# Side-chain replacements in a nanobody against a Pseudomonadota hydrolase

An aspartate on a helix of the target, a hydrolase from Pseudomonadota, marked the place where the first and third binding loops of a nanobody converged. Around it lay a mixed surface of charged side chains, aromatic rings and exposed backbone. All structures and binding effects in this ranked series of variants were computed, and none was measured.

Target sequence: MIIFLDYDGVLHPDAVYLEKGRPVLRAEGELFMWAPVLVDLLVDYPNVQIVLSTSWARVLRFSRAKAWLPDQLAAKVIGSTWHSRMSLPTEMNPGGRVTWWDDATRYQQIRRYVVRAGLQNWLALDDQPTGWEDSDRPNLIQTDSRTGLSDLKVQTLLARELARRSG

Starting nanobody sequence: ELQLVESGGGLVQAGGSLTVSCAASGRSISGYLLGWSRQAPGKERELVAVIARSGYTDYADTVKGRFTISRDNAKNTLYLQMNSLKPEDTAMYYCAATRYALGRYLYWGQGTQVTVSG

The two are predicted to dock like this:
């Protein structure tokens, strides 16, 4: 089973800005303060794999984005919805600097990965419901951008879906 | 595509107030991180205020406490309320949008001029 993992609005509030090349949280608390919640929820699911669905992979590159996670989560990461080949120059994008990924919704990024990988069993942890097709909406564990995984209703929903899909 | 058009610029005396607006069309702004940038003559464009989809805001140090960014997703409009204006705030003000924090702004308006005299 694959979990698509967003950072902003999931593992900390959606208030992260880049200052002099570094991510900075502009809300109360610390970056990744809710990552331990996910560690705890996945304790009984050693076969879950993670695909990063976060702009952190686009901007800081995959290795650095992965390195921000606690080791228990980082060990589960197998890829991201973005990869460096998306930045290569083409006839349609001769500068190679702005990619389809940059203007796609989160759902479009995830859906492309799902289709290309032939995934049947997946969830997304994300605060962005924009453009989700009804057929895929049950795969979205939607957070509130301000409370992310600290929300007990979200934790309960995720725990239920992990049990149901891991049979 | 998302299109952005600024309005509300003008001449104002130092110490005064002004609100500039950014009307969006083509797409809803609800899915976007929004910001205001400004460019003074002979200077590089600088980001002065941002507002996330969540409503969290951030400001450049030079405008903190004087400027307030807000968004009205129902009206598809971004605002910048500028108080206690200084001659140094004289610039072309641009609204901008992107889908993701840490990314580049993808959509820009044409700008509205704010001139602070005195």

Residues were numbered sequentially along each chain, without an antibody numbering scheme. Each candidate was made from, and compared with, the best design so far, called the working design.

## p.Leu106Asn

Binder Leu106, in CDR3, rested against target Val98, Asp102 and Asp103. With p.Leu106Asn, the predicted affinity of the binder for the target fell. The candidate could not be placed reliably and was set aside. In this setting, the loop may have depended on leucine's nonpolar packing.

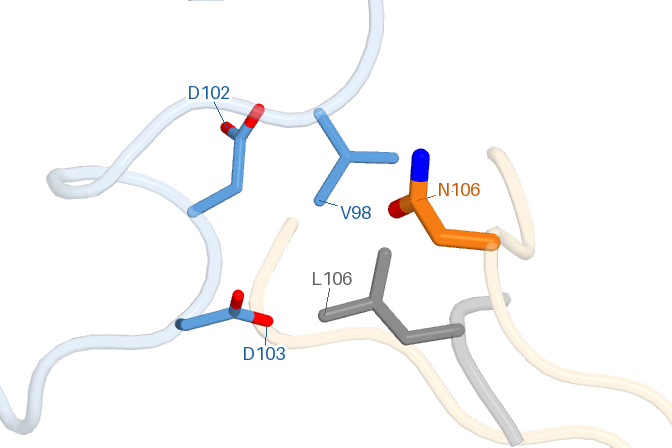
The p.Leu106Asn site, with the old side chain gray, the new one orange, and target Val98, Asp102 and Asp103 blue. Only one of the repeated predictions is pictured each time, with dashes for its possible hydrogen bonds; the text follows the consensus of the predictions, so the two can differ.

## p.Tyr56Asp

In CDR2, binder Tyr56 lay across target Pro13, Ala15 and Ala27, while its backbone hydrogen-bonded to target Tyr17. Under p.Tyr56Asp, computed affinity went down. No dependable arrangement emerged, but a short, charged side chain probably made a poor cover for this nonpolar patch.

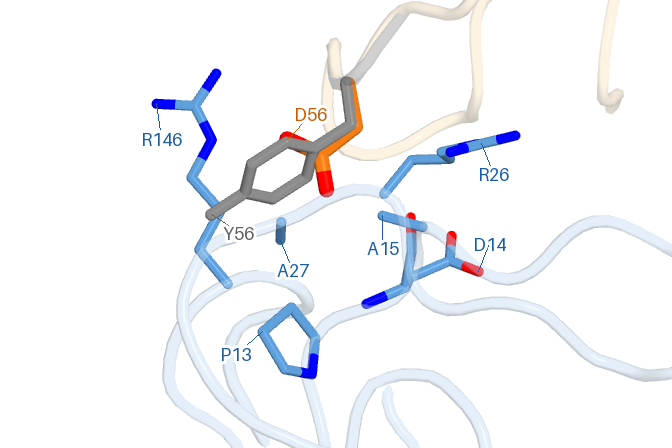
The p.Tyr56Asp variant laid onto the earlier design's pose, near target Pro13, Ala15 and Ala27.

## p.Tyr100Phe

Binder Tyr100, in CDR3, contacted target Ser55, Trp101 and Arg106, and hydrogen-bonded to target Gln109 and the backbone of Ala104 and Arg106. Introducing p.Tyr100Phe brought a decline in predicted binding. The resulting geometry was uncertain. Since phenylalanine lacks only the hydroxyl, the bonds made by that group probably mattered.

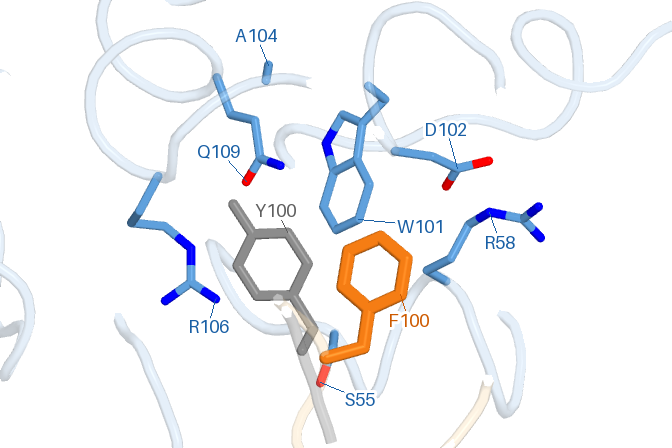
The p.Tyr100Phe replacement among target Ser55, Trp101, Ala104, Arg106 and Gln109.

## p.Gly31Asp

Binder Gly31, in CDR1, only grazed target Thr130. The p.Gly31Asp replacement was a winner for predicted binding, by a wide margin. The aspartate packed against Thr130 and hydrogen-bonded to it, plausibly giving the loop an anchor that glycine could not supply.

Elsewhere, binder Ser54 gained packing against target Asp14, and binder Asp58 was no longer close to the like-charged target Glu19. Less favorably, binder Arg104 approached target Arg97, and binder Arg99 lost contact with target Thr105. This candidate became the working design.

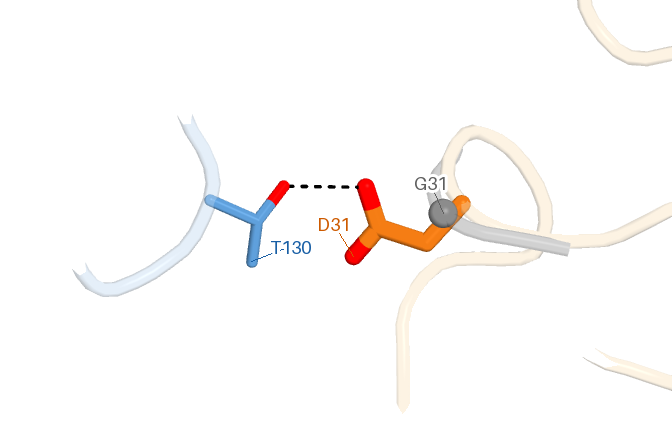
The p.Gly31Asp replacement beside target Thr130.

## p.Arg53Tyr

Binder Arg53, in CDR2, formed salt bridges with target Asp14 and Asp127 and leaned on Gln128. Modeling suggested that p.Arg53Tyr greatly loosened binding relative to the working design. It yielded no trustworthy contacts, but a neutral ring presumably could not replace a positive charge between carboxylates.

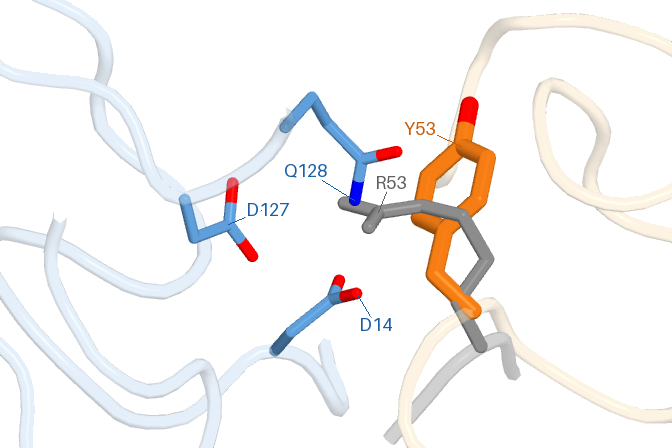
The p.Arg53Tyr replacement with target Asp14, Asp127 and Gln128.

## p.Ala101Tyr

Binder Ala101, in CDR3, hydrogen-bonded through its backbone to target Ser55. With p.Ala101Tyr, predicted affinity fell steeply, and the binder's position was left unresolved. The likeliest explanation was crowding, as a backbone so close to the target may have left little room for a ring.

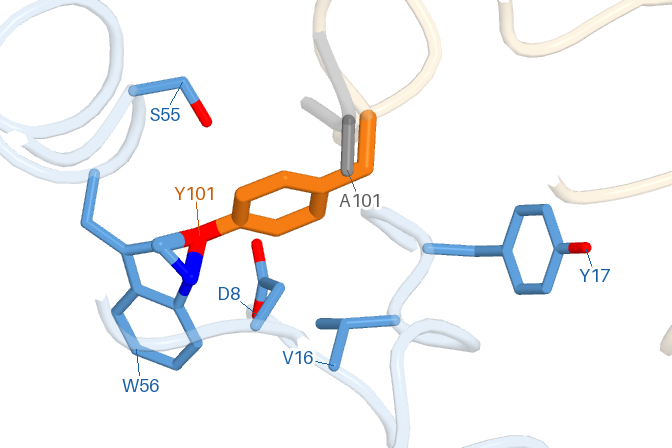
The p.Ala101Tyr replacement near target Asp8, Val16, Tyr17, Ser55 and Trp56.

## p.Ser54Thr

Binder Ser54, in CDR2, sat against target Asp14 and hydrogen-bonded to that residue's backbone, while its own backbone bonded to target Arg146. Under p.Ser54Thr, computed affinity went down sharply. No reliable complex was obtained. Threonine kept a hydroxyl, so its added methyl group may have hindered a close fit.

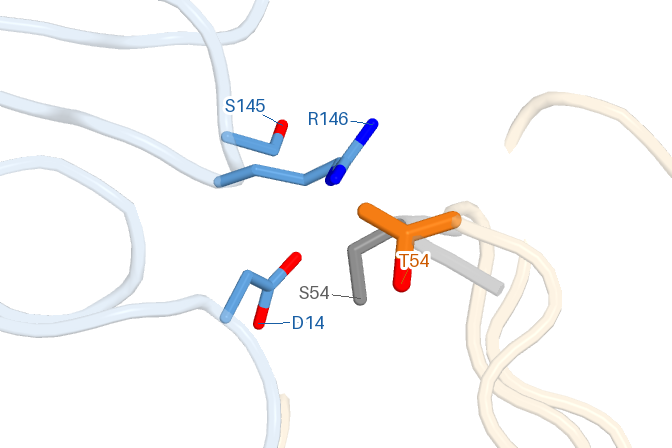
The p.Ser54Thr replacement beside target Asp14, Ser145 and Arg146.

## p.Tyr56Leu

Binder Tyr56 still covered target Pro13, Ala15 and Ala27, with its backbone bond to target Tyr17. Introducing p.Tyr56Leu produced a large decline in predicted binding.

Leucine merely brushed target Ala15, Tyr17 and Arg146. Binder Leu33 gained contact with target Tyr17 as binder Asp58 lost it, and binder Ser54 lost its hold on target Asp14. Together with the aspartate result, this suggested that the patch needed the reach and flat face of a ring, beyond nonpolar character alone.

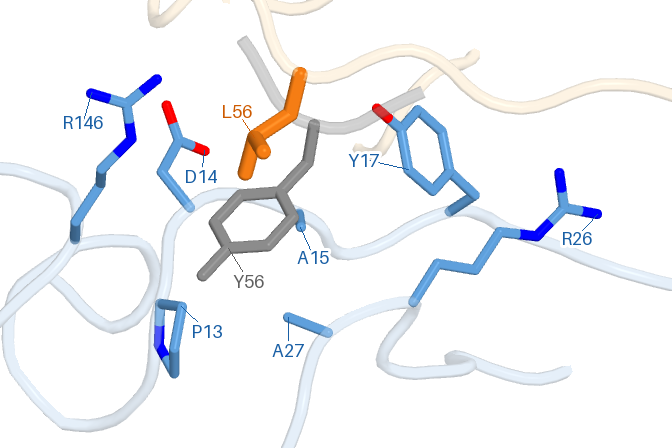
The p.Tyr56Leu replacement with target Pro13, Ala15, Tyr17, Ala27 and Arg146.

## p.Tyr100Ala

Binder Tyr100 now packed against target Gln109 as well as Ser55, Trp101 and Arg106, with its hydrogen bonds intact. The p.Tyr100Ala replacement was a heavy loser for predicted binding.

Alanine scarcely reached target Ser55. Binder Arg99 and Leu106 also lost packing against target Asp103, and the Arg99 salt bridge disappeared. New contacts from binder Tyr56 to target Arg146 and from binder Arg99 to target Thr105 evidently did not compensate. Both replacements at this position pointed to a need for the whole tyrosine side chain.

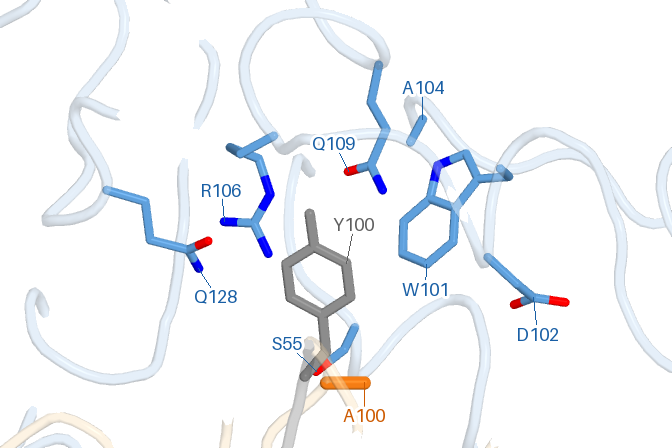
The p.Tyr100Ala replacement among target Ser55, Trp101, Arg106 and Gln109.

## p.Ser54Gln

Binder Ser54 linked target Asp14 and Arg146 through its side chain and backbone, respectively. Modeling indicated that p.Ser54Gln left binding much looser than in the working design. The candidate had no well-defined placement. Like threonine, glutamine could form hydrogen bonds but was larger than serine, which again suggested limited space.

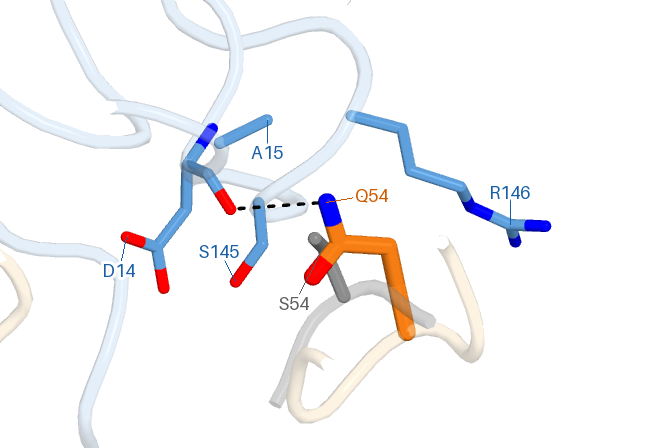
The p.Ser54Gln replacement near target Asp14, Ala15, Ser145 and Arg146.

## p.Tyr107Phe

Binder Tyr107, at the end of CDR3, touched target Asp103 and hydrogen-bonded to it. With p.Tyr107Phe, expected affinity fell a long way. The new contacts could not be assigned, but the loss of a hydroxyl donor to the aspartate was the probable cause.

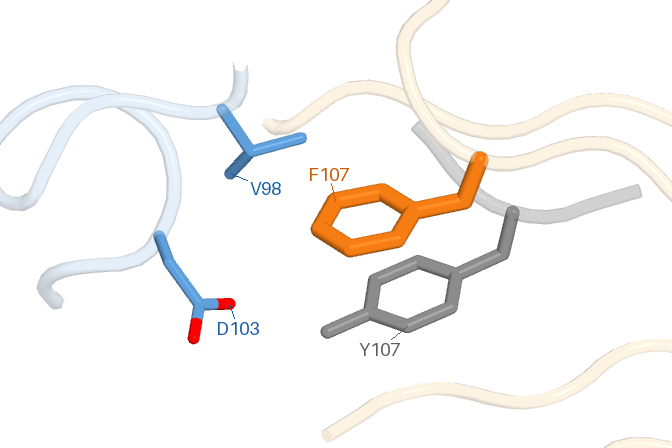
The p.Tyr107Phe replacement beside target Val98 and Asp103.

## p.Arg99Asn

Binder Arg99, in CDR3, engaged target Asp103 through packing, a salt bridge and a hydrogen bond to the target backbone. Under p.Arg99Asn, predicted affinity went far down, and no credible pose remained. Asparagine presumably lacked both the charge and the length to hold that aspartate.

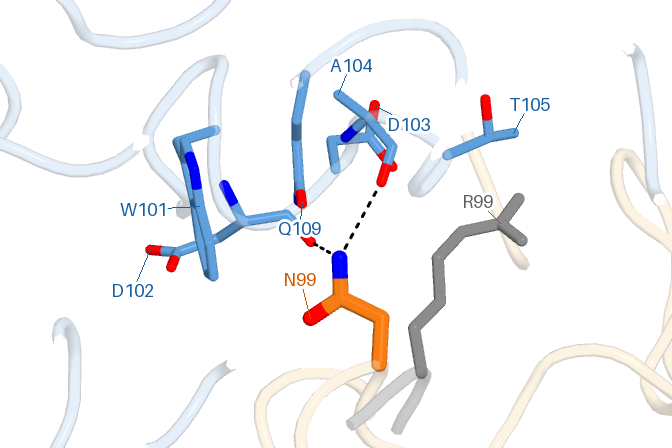
The p.Arg99Asn replacement with target Asp102, Asp103, Ala104 and Thr105.

## p.Gly103Ile

Binder Gly103, in CDR3, made only glancing contact with target Val59. Introducing p.Gly103Ile gave an improvement in predicted binding.

Isoleucine settled against target Ser55, Arg58, Trp101 and Asp102. It probably filled unused space, covering the tryptophan and the carbon portions of its polar neighbors. The gain came even though binder Asp58 was again near target Glu19. Ile103 joined Asp31 in the working design.

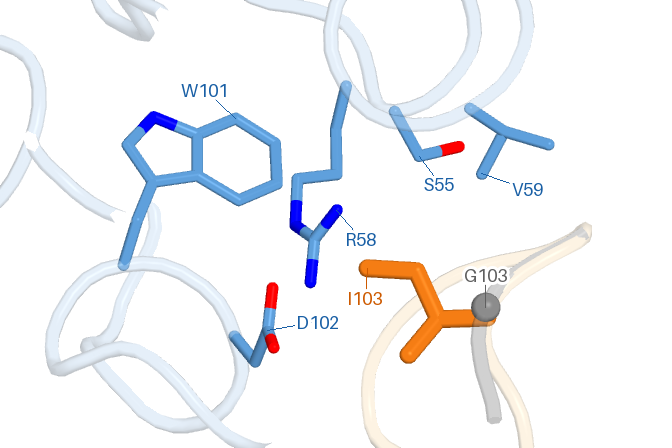
The p.Gly103Ile replacement among target Ser55, Arg58, Val59, Trp101 and Asp102.

## p.Arg53Asn

Binder Arg53 now formed a salt bridge with target Asp127, hydrogen-bonded to that residue's backbone and to target Ser145, and rested on target Gln128. Its own backbone bonded to target Asp14. In the predictions, p.Arg53Asn was a loser by a wide margin. The complex was too uncertain to interpret, although, as with tyrosine, a neutral polar group seemed a poor substitute for a long cationic one.

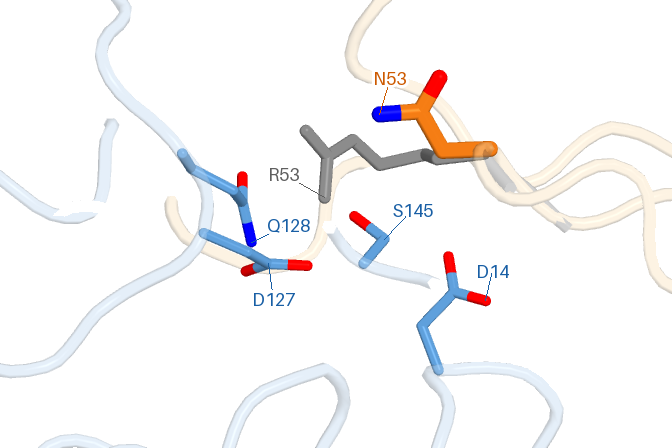
The p.Arg53Asn variant laid onto the earlier design's pose, near target Asp14, Asp127, Gln128 and Ser145.

## p.Leu106Asn alongside Asp31 and Ile103

Binder Leu106 still lay against target Val98, Asp102 and Asp103. The modeled complex suggested that p.Leu106Asn tightened binding relative to the working design, and the replacement was kept.

Asparagine only skimmed target Asp102, and binder Arg99 and Tyr107 lost packing against target Asp103, so the contacts did not explain the gain. The same replacement had been unfavorable in the starting design. Binder Asp31, Ile103 or both may have made leucine's packing dispensable, but no candidate separated their roles in this reversal.

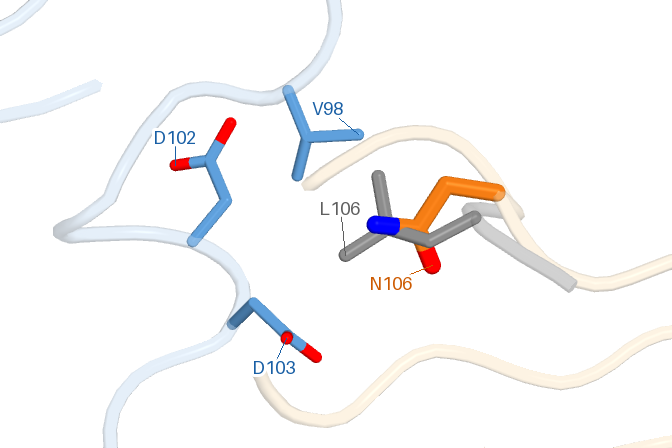
The p.Leu106Asn replacement beside target Val98, Asp102 and Asp103.

## The resulting design

The best design combined p.Gly31Asp, p.Gly103Ile and p.Leu106Asn. It was predicted to bind far better than the starting nanobody, and its interface was modeled with confidence.

Final nanobody sequence: ELQLVESGGGLVQAGGSLTVSCAASGRSISDYLLGWSRQAPGKERELVAVIARSGYTDYADTVKGRFTISRDNAKNTLYLQMNSLKPEDTAMYYCAATRYALIRYNYWGQGTQVTVSG

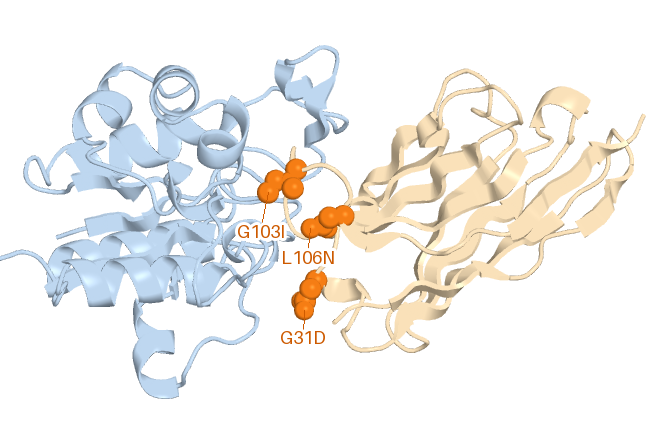
The whole final complex, with the target pale blue, the binder pale orange, and the side chains from p.Gly31Asp, p.Gly103Ile and p.Leu106Asn as orange spheres.

## What the target wanted from a binder

The predictions favored long, positive side chains facing the target's aspartates: binder Arg53 by target Asp14 and Asp127, and binder Arg99 by target Asp103. They favored tyrosine at binder position 56, apparently for its broad ring, and at 100 and 107, where the hydroxyl seemed important. Where glycine had offered little contact, they preferred aspartate at binder position 31, bonding to target Thr130, and isoleucine at 103, packing by target Trp101.

They disfavored neutral replacements for those arginines, trimming those tyrosines, and adding bulk at binder Ser54 or Ala101. Asparagine at binder position 106 was favored only in the design that already held Asp31 and Ile103, so the preferred side chain there depended on the rest of the interface.